Mutating an antibody Fv against arsenate reductase

The target is arsenate reductase (glutaredoxin) from Elizabethkingia sp. JS20170427COW: MKAQLLHNTRCSKSRAAVEYLDSKKVDFEIIHLLKEPLTLEELRAVVEKLKIKPSELIRKTDALFKDNFAGQNLAEEDYLKIMQENPSLIQRPILVIEDQAEIGRPLENFDRIL

The starting Fv, numbered sequentially along each chain, is: VH: EVQLVESGPGLVKPSETLSLTCTVSRFPVNSRFLTWIRQPPGKGLEWIGGISRNGETFYSSWAKSRVTISVDTSKNQFSLKLSSVTAADTAVYYCARERDRGLPGGGAFDLWGQGTLVTVSS VL: DIQMTQSPSSLSASVGDRVTITCQSIKSISRHFRGWYQQKPGKAPKLLIYEASKLQSGVPSRFSGSGSGTDFTLTISSLQPEDFATYYCAGEDLFTPITTFGQGTKVEIK

In silico complex, binder last:
Amino acid sequence: MKAQLLHNTRCSKSRAAVEYLDSKKVDFEIIHLLKEPLTLEELRAVVEKLKIKPSELIRKTDALFKDNFAGQNLAEEDYLKIMQENPSLIQRPILVIEDQAEIGRPLENFDRIL
Amino acid sequence: EVQLVESGPGLVKPSETLSLTCTVSRFPVNSRFLTWIRQPPGKGLEWIGGISRNGETFYSSWAKSRVTISVDTSKNQFSLKLSSVTAADTAVYYCARERDRGLPGGGAFDLWGQGTLVTVSS
Amino acid sequence: DIQMTQSPSSLSASVGDRVTITCQSIKSISRHFRGWYQQKPGKAPKLLIYEASKLQSGVPSRFSGSGSGTDFTLTISSLQPEDFATYYCAGEDLFTPITTFGQGTKVEIK
């Protein structure tokens, strides 16, 4: 399977991630999280590969989250649904290779699965 | 069969709003990235913009100030509104679908409507 | 928005000729090349090549594509009368999902 870089067009770190992976000569495709939203099942798989909770992947500091969801009694499944419906709330960039994934903050984290 | 069909007025007066609808058959309008592309007579293809299955819109730089793309899931349609038209907006307008990213060739325009000519004239 | 420049803008060729059309972008689009399209007068465009080199189902094997980075090529190995058409490449900006078509290459019978 080809590596996949999950990124958002509004994130300068996604641009840096492409340059980083190119310097490492990684063969990858880019998934635009806003243009090509993940399904619930795909997002669940990403979270599992990252080995974190959905609540650890969502951008809680974002105004959309604060205005609409903060202060609610949310289960982990609720965080998945919120991110699936609101892809801008997903932390990025994310590199996915087969059964592994890493959040590129910092970009050197990608080295763990390369 | 899976298809896209453009509909709307073929004649629009200058300064008014061009309004088109694309009717989607045999797949949900909110399941794919869908686009509008136009072609002025005798000229090349010009991408206008598109809409994601979650309703996020993307526009070419020239289109941002004048174009609105929207979806009506109850009618399985998506639409184009282009404001303040001039003769330069005379074109054949196509709706198109991008191939699913999970398939070989994801992002290619694998399904097109037949196109509809819109003429801007007084 | 990225700029896609096709060469030539038009060409005349005879049946049986090998035809080569190029598409060049300012920025690398290897991962975001959105294909080669054929358009005959009065018809919607038709996808020929995806992923720079992969032939779309139902497209004759005389069509082929190659390239990466900023330079992409469509080749017709032996031009047929039905290949008289205009050909377009398409690319998507790496960081914004805005597509741009090349200006087109009109292939005419000599």

All structures and outcomes here are computed predictions, and none has been checked by experiment.

What happens when heavy-chain Arg101 to Val in CDR-H3 is combined with light-chain Leu94 to Phe in CDR-L3? Predicted binding is greatly reduced against the starting Fv, which is the reference until a mutant improves on it. Arg101 forms a salt bridge with target Glu42 and hydrogen bonds to the backbone of target Glu36 and Pro37, which a valine side chain cannot do. Leu94 rests on target Ile30, where a ring may be too bulky. The mutant cannot be placed reliably on the target, so both explanations are inferences.

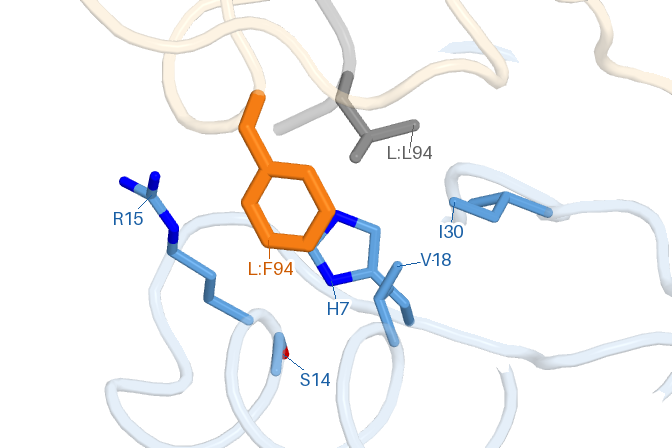
Light-chain Leu94 to Phe near target Val18 and Ile30, with the old side chain gray, the new one orange and target residues blue. Throughout, dashed lines are the polar contacts of just the one model drawn; the discussion ignores those that don't recur across predictions.

How does the Fv fare with heavy-chain Arg53 to Phe and light-chain Glu92 to Ser and Phe95 to Gln? It is a far poorer predicted binder, with no dependable pose. In the reference, Arg53 hydrogen bonds to the backbone of target Pro37, Glu92 pairs with target Lys35, and Phe95 lies against target Arg15 and Val18. Losing the hydrogen bond donor, the negative charge or the nonpolar ring could each contribute.

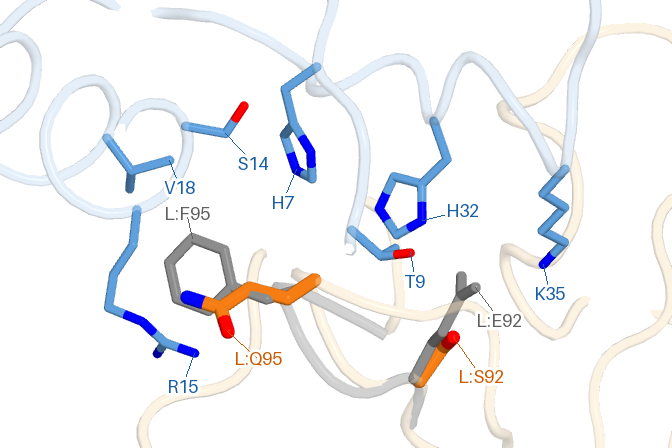
Light-chain Phe95 to Gln and Glu92 to Ser, overlaid on the reference pose near target Arg15, Val18 and Lys35.

What about light-chain Arg31 to Gln in CDR-L1, together with light-chain Leu94 to Phe? The pair is predicted to be very damaging. Arg31 forms a salt bridge with target Asp22, hydrogen bonds to the backbone of target Phe28 and, like Leu94, touches target Ile30. Glutamine is shorter and uncharged, so it cannot keep the salt bridge. Where either new side chain would sit is uncertain.

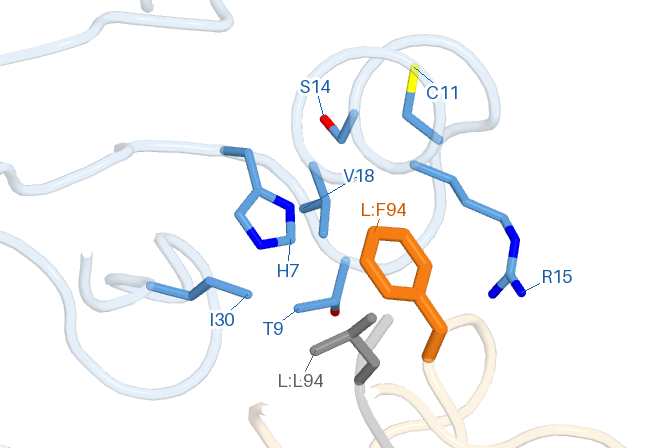
Light-chain Leu94 to Phe beside target Arg15, Val18 and Ile30.

What follows from heavy-chain Phe33 to Val and Arg101 to Gly, with light-chain Phe95 to Met? This mutant is expected to be a much weaker binder, and its placement is unresolved. Phe33, in CDR-H1, lies against target Lys35, and valine offers less surface to that long side chain. Glycine removes the charge facing target Glu42, while methionine replaces the ring on target Arg15 and Val18. Their effects cannot be separated.

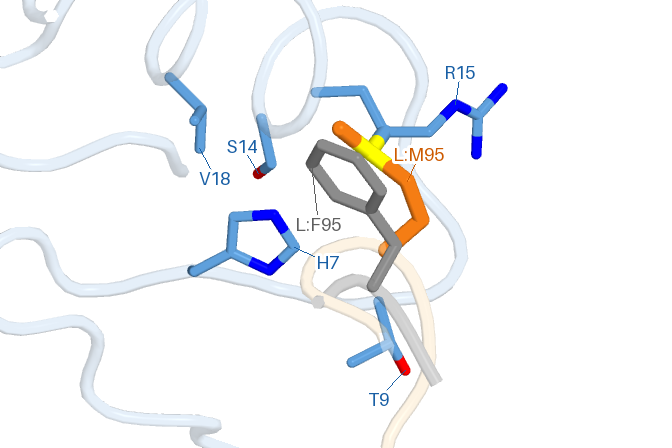
Light-chain Phe95 to Met near target His7, Arg15 and Val18.

How do heavy-chain Phe33 to Ile and Ser52 to Tyr compare with the reference? Predicted binding is sharply reduced. Both original residues touch target Lys35. Exchanging a flat ring for a branched side chain, and a small serine for a large ring, plausibly distorts the space around that lysine, although no trustworthy pose confirms it.

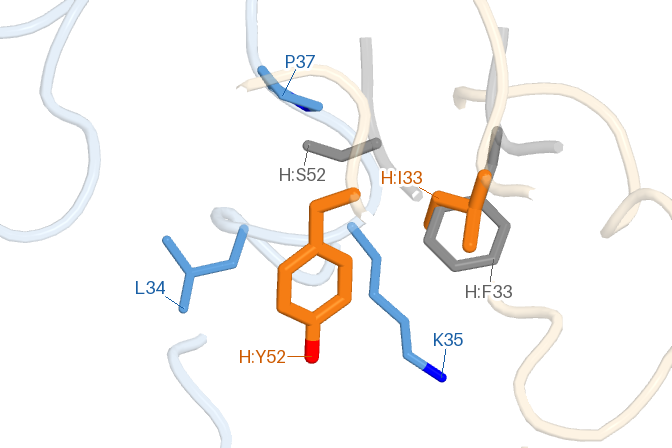
Heavy-chain Ser52 to Tyr and Phe33 to Ile beside target Leu34, Lys35 and Pro37.

What is the effect of heavy-chain Glu98 to Arg and Arg101 to Tyr, plus light-chain Glu92 to Ile? The set is predicted to be severely damaging, and no clear binding mode emerges. Both glutamates form salt bridges with target Lys35. The mutant removes them and puts a positive charge in place of one, which probably repels the lysine. Tyr101 also lacks the charge that pairs with target Glu42.

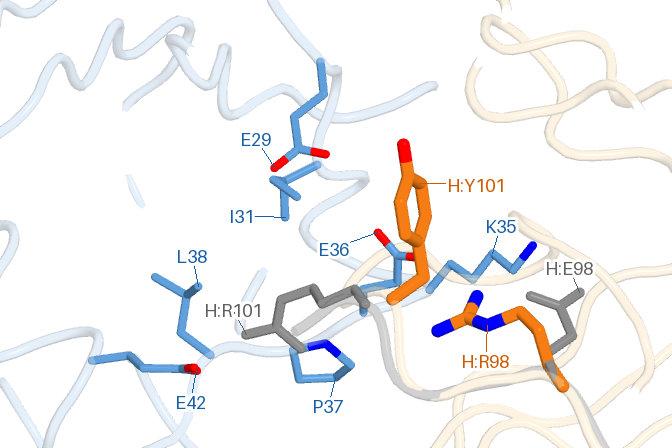
Heavy-chain Arg101 to Tyr and Glu98 to Arg, overlaid on the reference pose near target Lys35, Glu36 and Glu42.

What if heavy-chain Phe33 to Ile comes with Asn54 to Asp and Phe58 to Tyr in CDR-H2? The result is a far poorer predicted binder of uncertain orientation. Asn54 touches target Pro37 and hydrogen bonds to the backbone of target Gln84, and aspartate could not act as the donor in such a bond. Phe58 covers target Leu34 and Lys35, where an added hydroxyl may fit badly. Losing the Phe33 ring could also account for the drop.

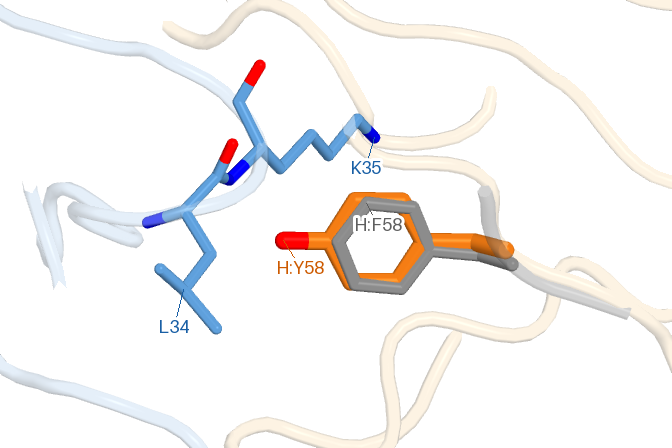
Heavy-chain Phe58 to Tyr, overlaid on the reference pose beside target Leu34 and Lys35.

Where do heavy-chain Phe33 to Gln and Arg101 to Asn, with light-chain Arg34 to Tyr, lead? A much weaker binder is expected, again without a settled pose. Tyrosine removes a positive charge close to target Lys35, which might help in principle. Any benefit seems outweighed by losing the ring against that lysine and the arginine that reaches target Glu42.

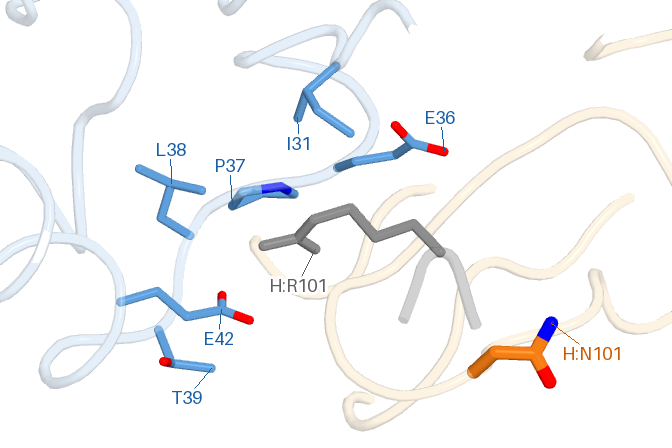
Heavy-chain Arg101 to Asn, overlaid on the reference pose near target Glu36, Pro37 and Glu42.

How does a mutant with light-chain Arg34 to Ile and Phe95 to Tyr behave? Its predicted binding is greatly reduced. Ile34 makes no lasting contact, and Tyr95 keeps target Arg15 but loses target Val18. The Fv shifts, and light-chain Arg31 gives up its contacts with target Phe28 and Ile30. These losses may matter more than relieving the repulsion between light-chain Arg34 and target Lys35.

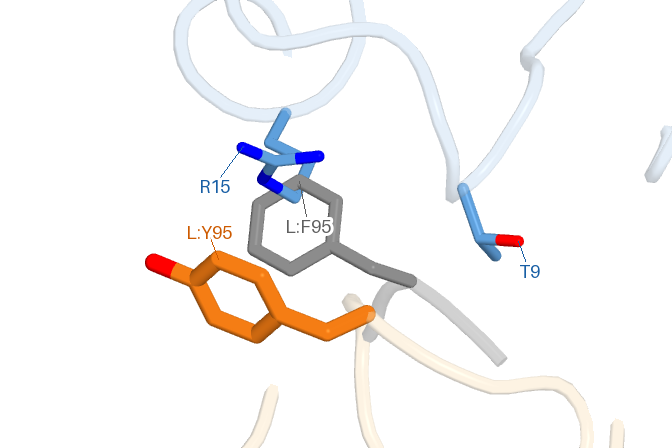
Light-chain Phe95 to Tyr near target Thr9 and Arg15, with the reference overlaid on the mutant's pose.

What do light-chain Arg31 to Gln and Thr96 to Val do? They give a poorer predicted binder. Gln31 keeps none of the arginine's contacts with target Asp22, Phe28 and Ile30, whereas position 96 only grazes target Thr9 with either side chain. Position 31 is thus the likelier cause. The drop is smaller than when Gln31 accompanies light-chain Phe94, suggesting that the ring carries its own cost.

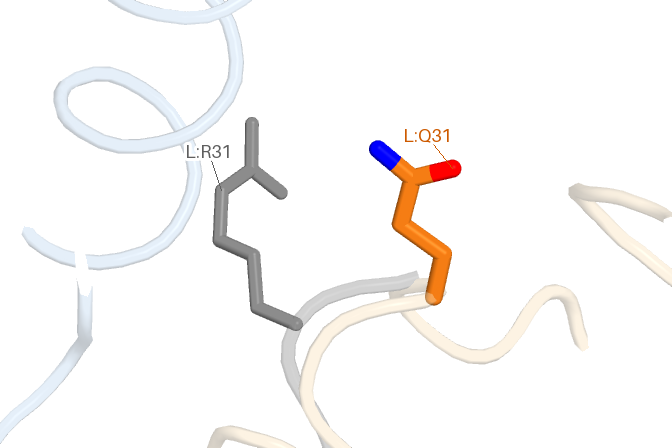
Light-chain Arg31 to Gln, with no target residue near enough to be drawn.

What comes of heavy-chain Pro104 to Ser with light-chain Phe95 to Leu? Predicted binding is improved, and both mutations enter the reference. Leu95 leaves target Arg15 but still touches target Val18, and its backbone hydrogen bonds to target His7. Position 104 has no persistent contact before or after, but replacing proline may let CDR-H3 rearrange: the heavy-chain Leu103 backbone gains a hydrogen bond to target Gln4, while heavy-chain Arg101 loses its salt bridge with target Glu42. Neither mutation can be credited alone.

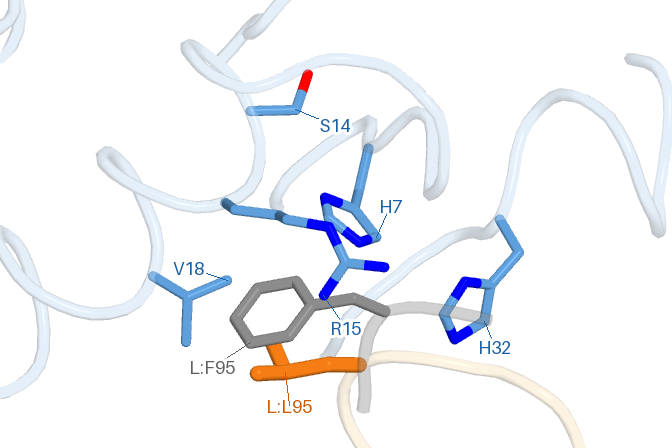
Light-chain Phe95 to Leu among target His7, Arg15 and Val18.

How does this reference respond to heavy-chain Glu98 to Gly and Gly102 to Asp, with light-chain Arg31 to Ser? The combination is predicted to be highly damaging and yields no reliable complex. Glycine removes a salt bridge with target Lys35, and serine removes the one Arg31 now makes with target Asp27. Gly102 just brushes target Glu42, so an aspartate there probably meets repulsion.

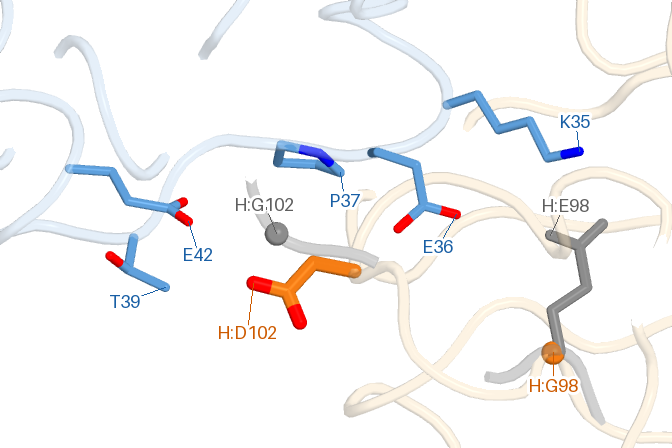
Heavy-chain Gly102 to Asp and Glu98 to Gly, overlaid on the reference pose near target Lys35 and Glu42.

What happens with heavy-chain Glu56 to Tyr and Gly102 to Lys, plus light-chain Leu95 to Asp? This mutant is expected to be a stronger binder and becomes the reference. Lys102 forms a salt bridge with target Glu42, hydrogen bonds to the backbone of target Pro37 and lies along target Ile31, much as heavy-chain Arg101 does in the starting Fv. Asp95 trades target His7 and Val18 for contact with target Arg10 and a salt bridge with target Arg15. Tyr56 gives up a salt bridge with target Arg10 but stays against target Leu34. The new charge pairs are a plausible source of the gain, though the whole pose also shifts.

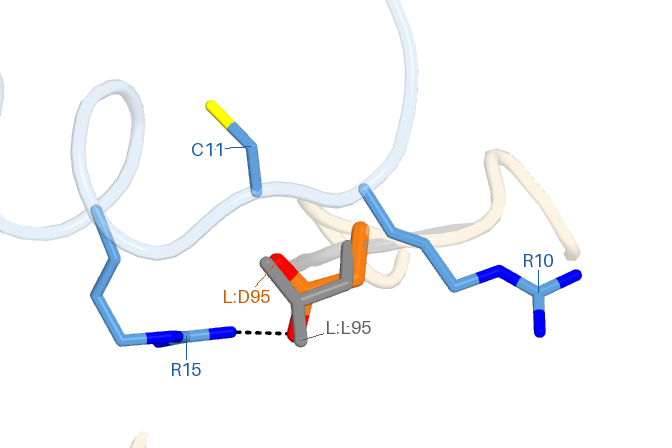
Light-chain Leu95 to Asp near target Arg10 and Arg15, with the earlier Fv overlaid on the mutant's pose.

What about heavy-chain Tyr56 to Arg and Asp100 to Ala, with light-chain Pro97 to Glu? This is a far poorer predicted binder. Arg56 still touches target Leu34, and Ala100 skims target Glu36 where aspartate had no stable contact. Pro97 rests on target His32 and Lys35, whereas Glu97 hydrogen bonds to that histidine and touches target Thr9. These local changes do not readily explain so large a drop. CDR-L3 may miss proline's rigidity, and heavy-chain Lys102 also loses its contacts as neighbouring Arg101 takes over target Glu42.

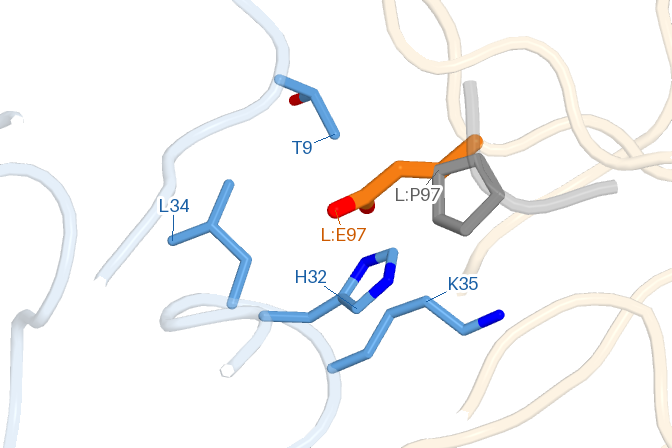
Light-chain Pro97 to Glu beside target Thr9, His32 and Lys35.

How do heavy-chain Tyr56 to Asp and Lys102 to Gly, with light-chain Asp95 to Ile, turn out? Predicted binding is reduced, so the reference stands. The pose moves, Gly102 holds nothing in place of the lysine's contacts, and Ile95 touches target Arg15 without pairing with its charge. Asp56 regains a salt bridge with target Arg10, apparently too little to replace those lost at target Glu42 and Arg15.

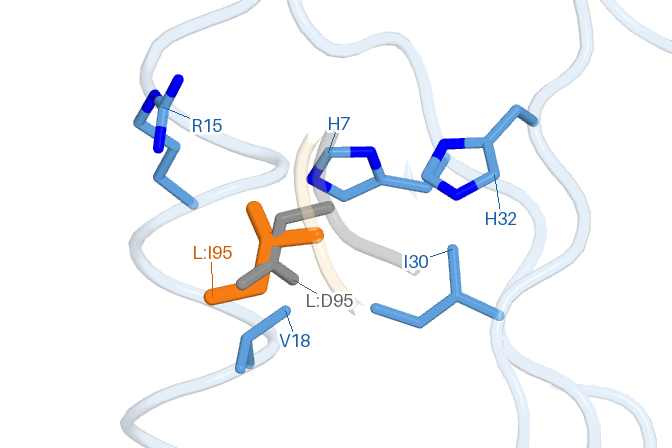
Light-chain Asp95 to Ile near target Arg15 and Val18, with the reference overlaid on the mutant's pose.

What results from heavy-chain Ser52 to Lys and Gly106 to Asp? The mutant is expected to be a much weaker binder, with no credible pose, and neither mutation is kept. Ser52 sits against target Lys35, where another lysine would probably bring crowding and repulsion. The Gly106 backbone hydrogen bonds to target Glu29, so aspartate would likely set like charges together there too.

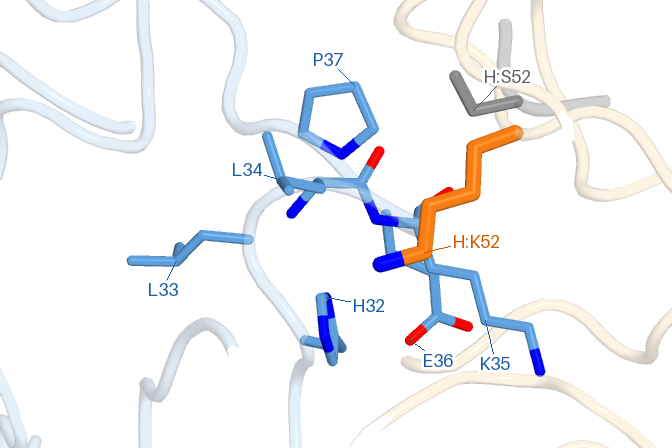
Heavy-chain Ser52 to Lys, overlaid on the reference pose near target Leu34, Lys35 and Pro37.

The best design, a far better predicted binder than the starting Fv, carries heavy-chain Glu56 to Tyr, Gly102 to Lys and Pro104 to Ser, and light-chain Phe95 to Asp: VH: EVQLVESGPGLVKPSETLSLTCTVSRFPVNSRFLTWIRQPPGKGLEWIGGISRNGYTFYSSWAKSRVTISVDTSKNQFSLKLSSVTAADTAVYYCARERDRKLSGGGAFDLWGQGTLVTVSS VL: DIQMTQSPSSLSASVGDRVTITCQSIKSISRHFRGWYQQKPGKAPKLLIYEASKLQSGVPSRFSGSGSGTDFTLTISSLQPEDFATYYCAGEDLDTPITTFGQGTKVEIK

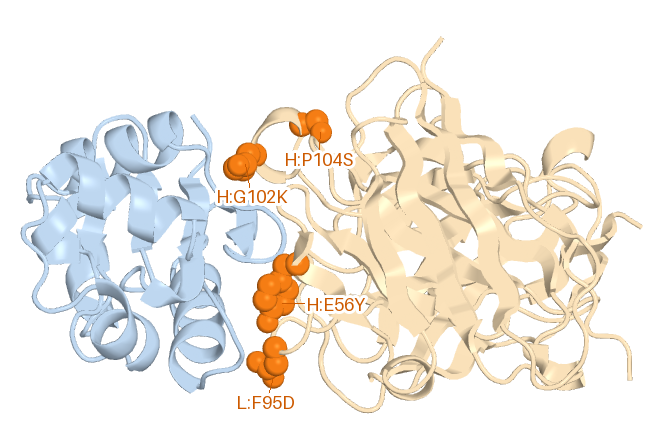
The final complex, with the target pale blue, the Fv pale orange and side chains that differ from the start as orange spheres.

For this target, the predictions favor enclosing its Lys35 with acids at heavy-chain 98 and light-chain 92, phenyl rings at heavy-chain 33 and 58, a small residue at heavy-chain 52 and proline at light-chain 97. Around that centre they favor complementary charges: long basic side chains at heavy-chain 101 and 102 for target Glu29 and Glu42, arginine at light-chain 31 for target Asp22, and an acid at light-chain 95 for target Arg15. Light-chain Leu94 supplies nonpolar contact with target Val18 and Ile30, as heavy-chain Tyr56 does with target Leu34.

Because every mutant combines mutations, these preferences for single positions are inferences. Together they argue against stripping the acids or rings from around target Lys35, adding bulk at heavy-chain 52 or light-chain 94, and introducing acids into CDR-H3 opposite target Glu29 or Glu42.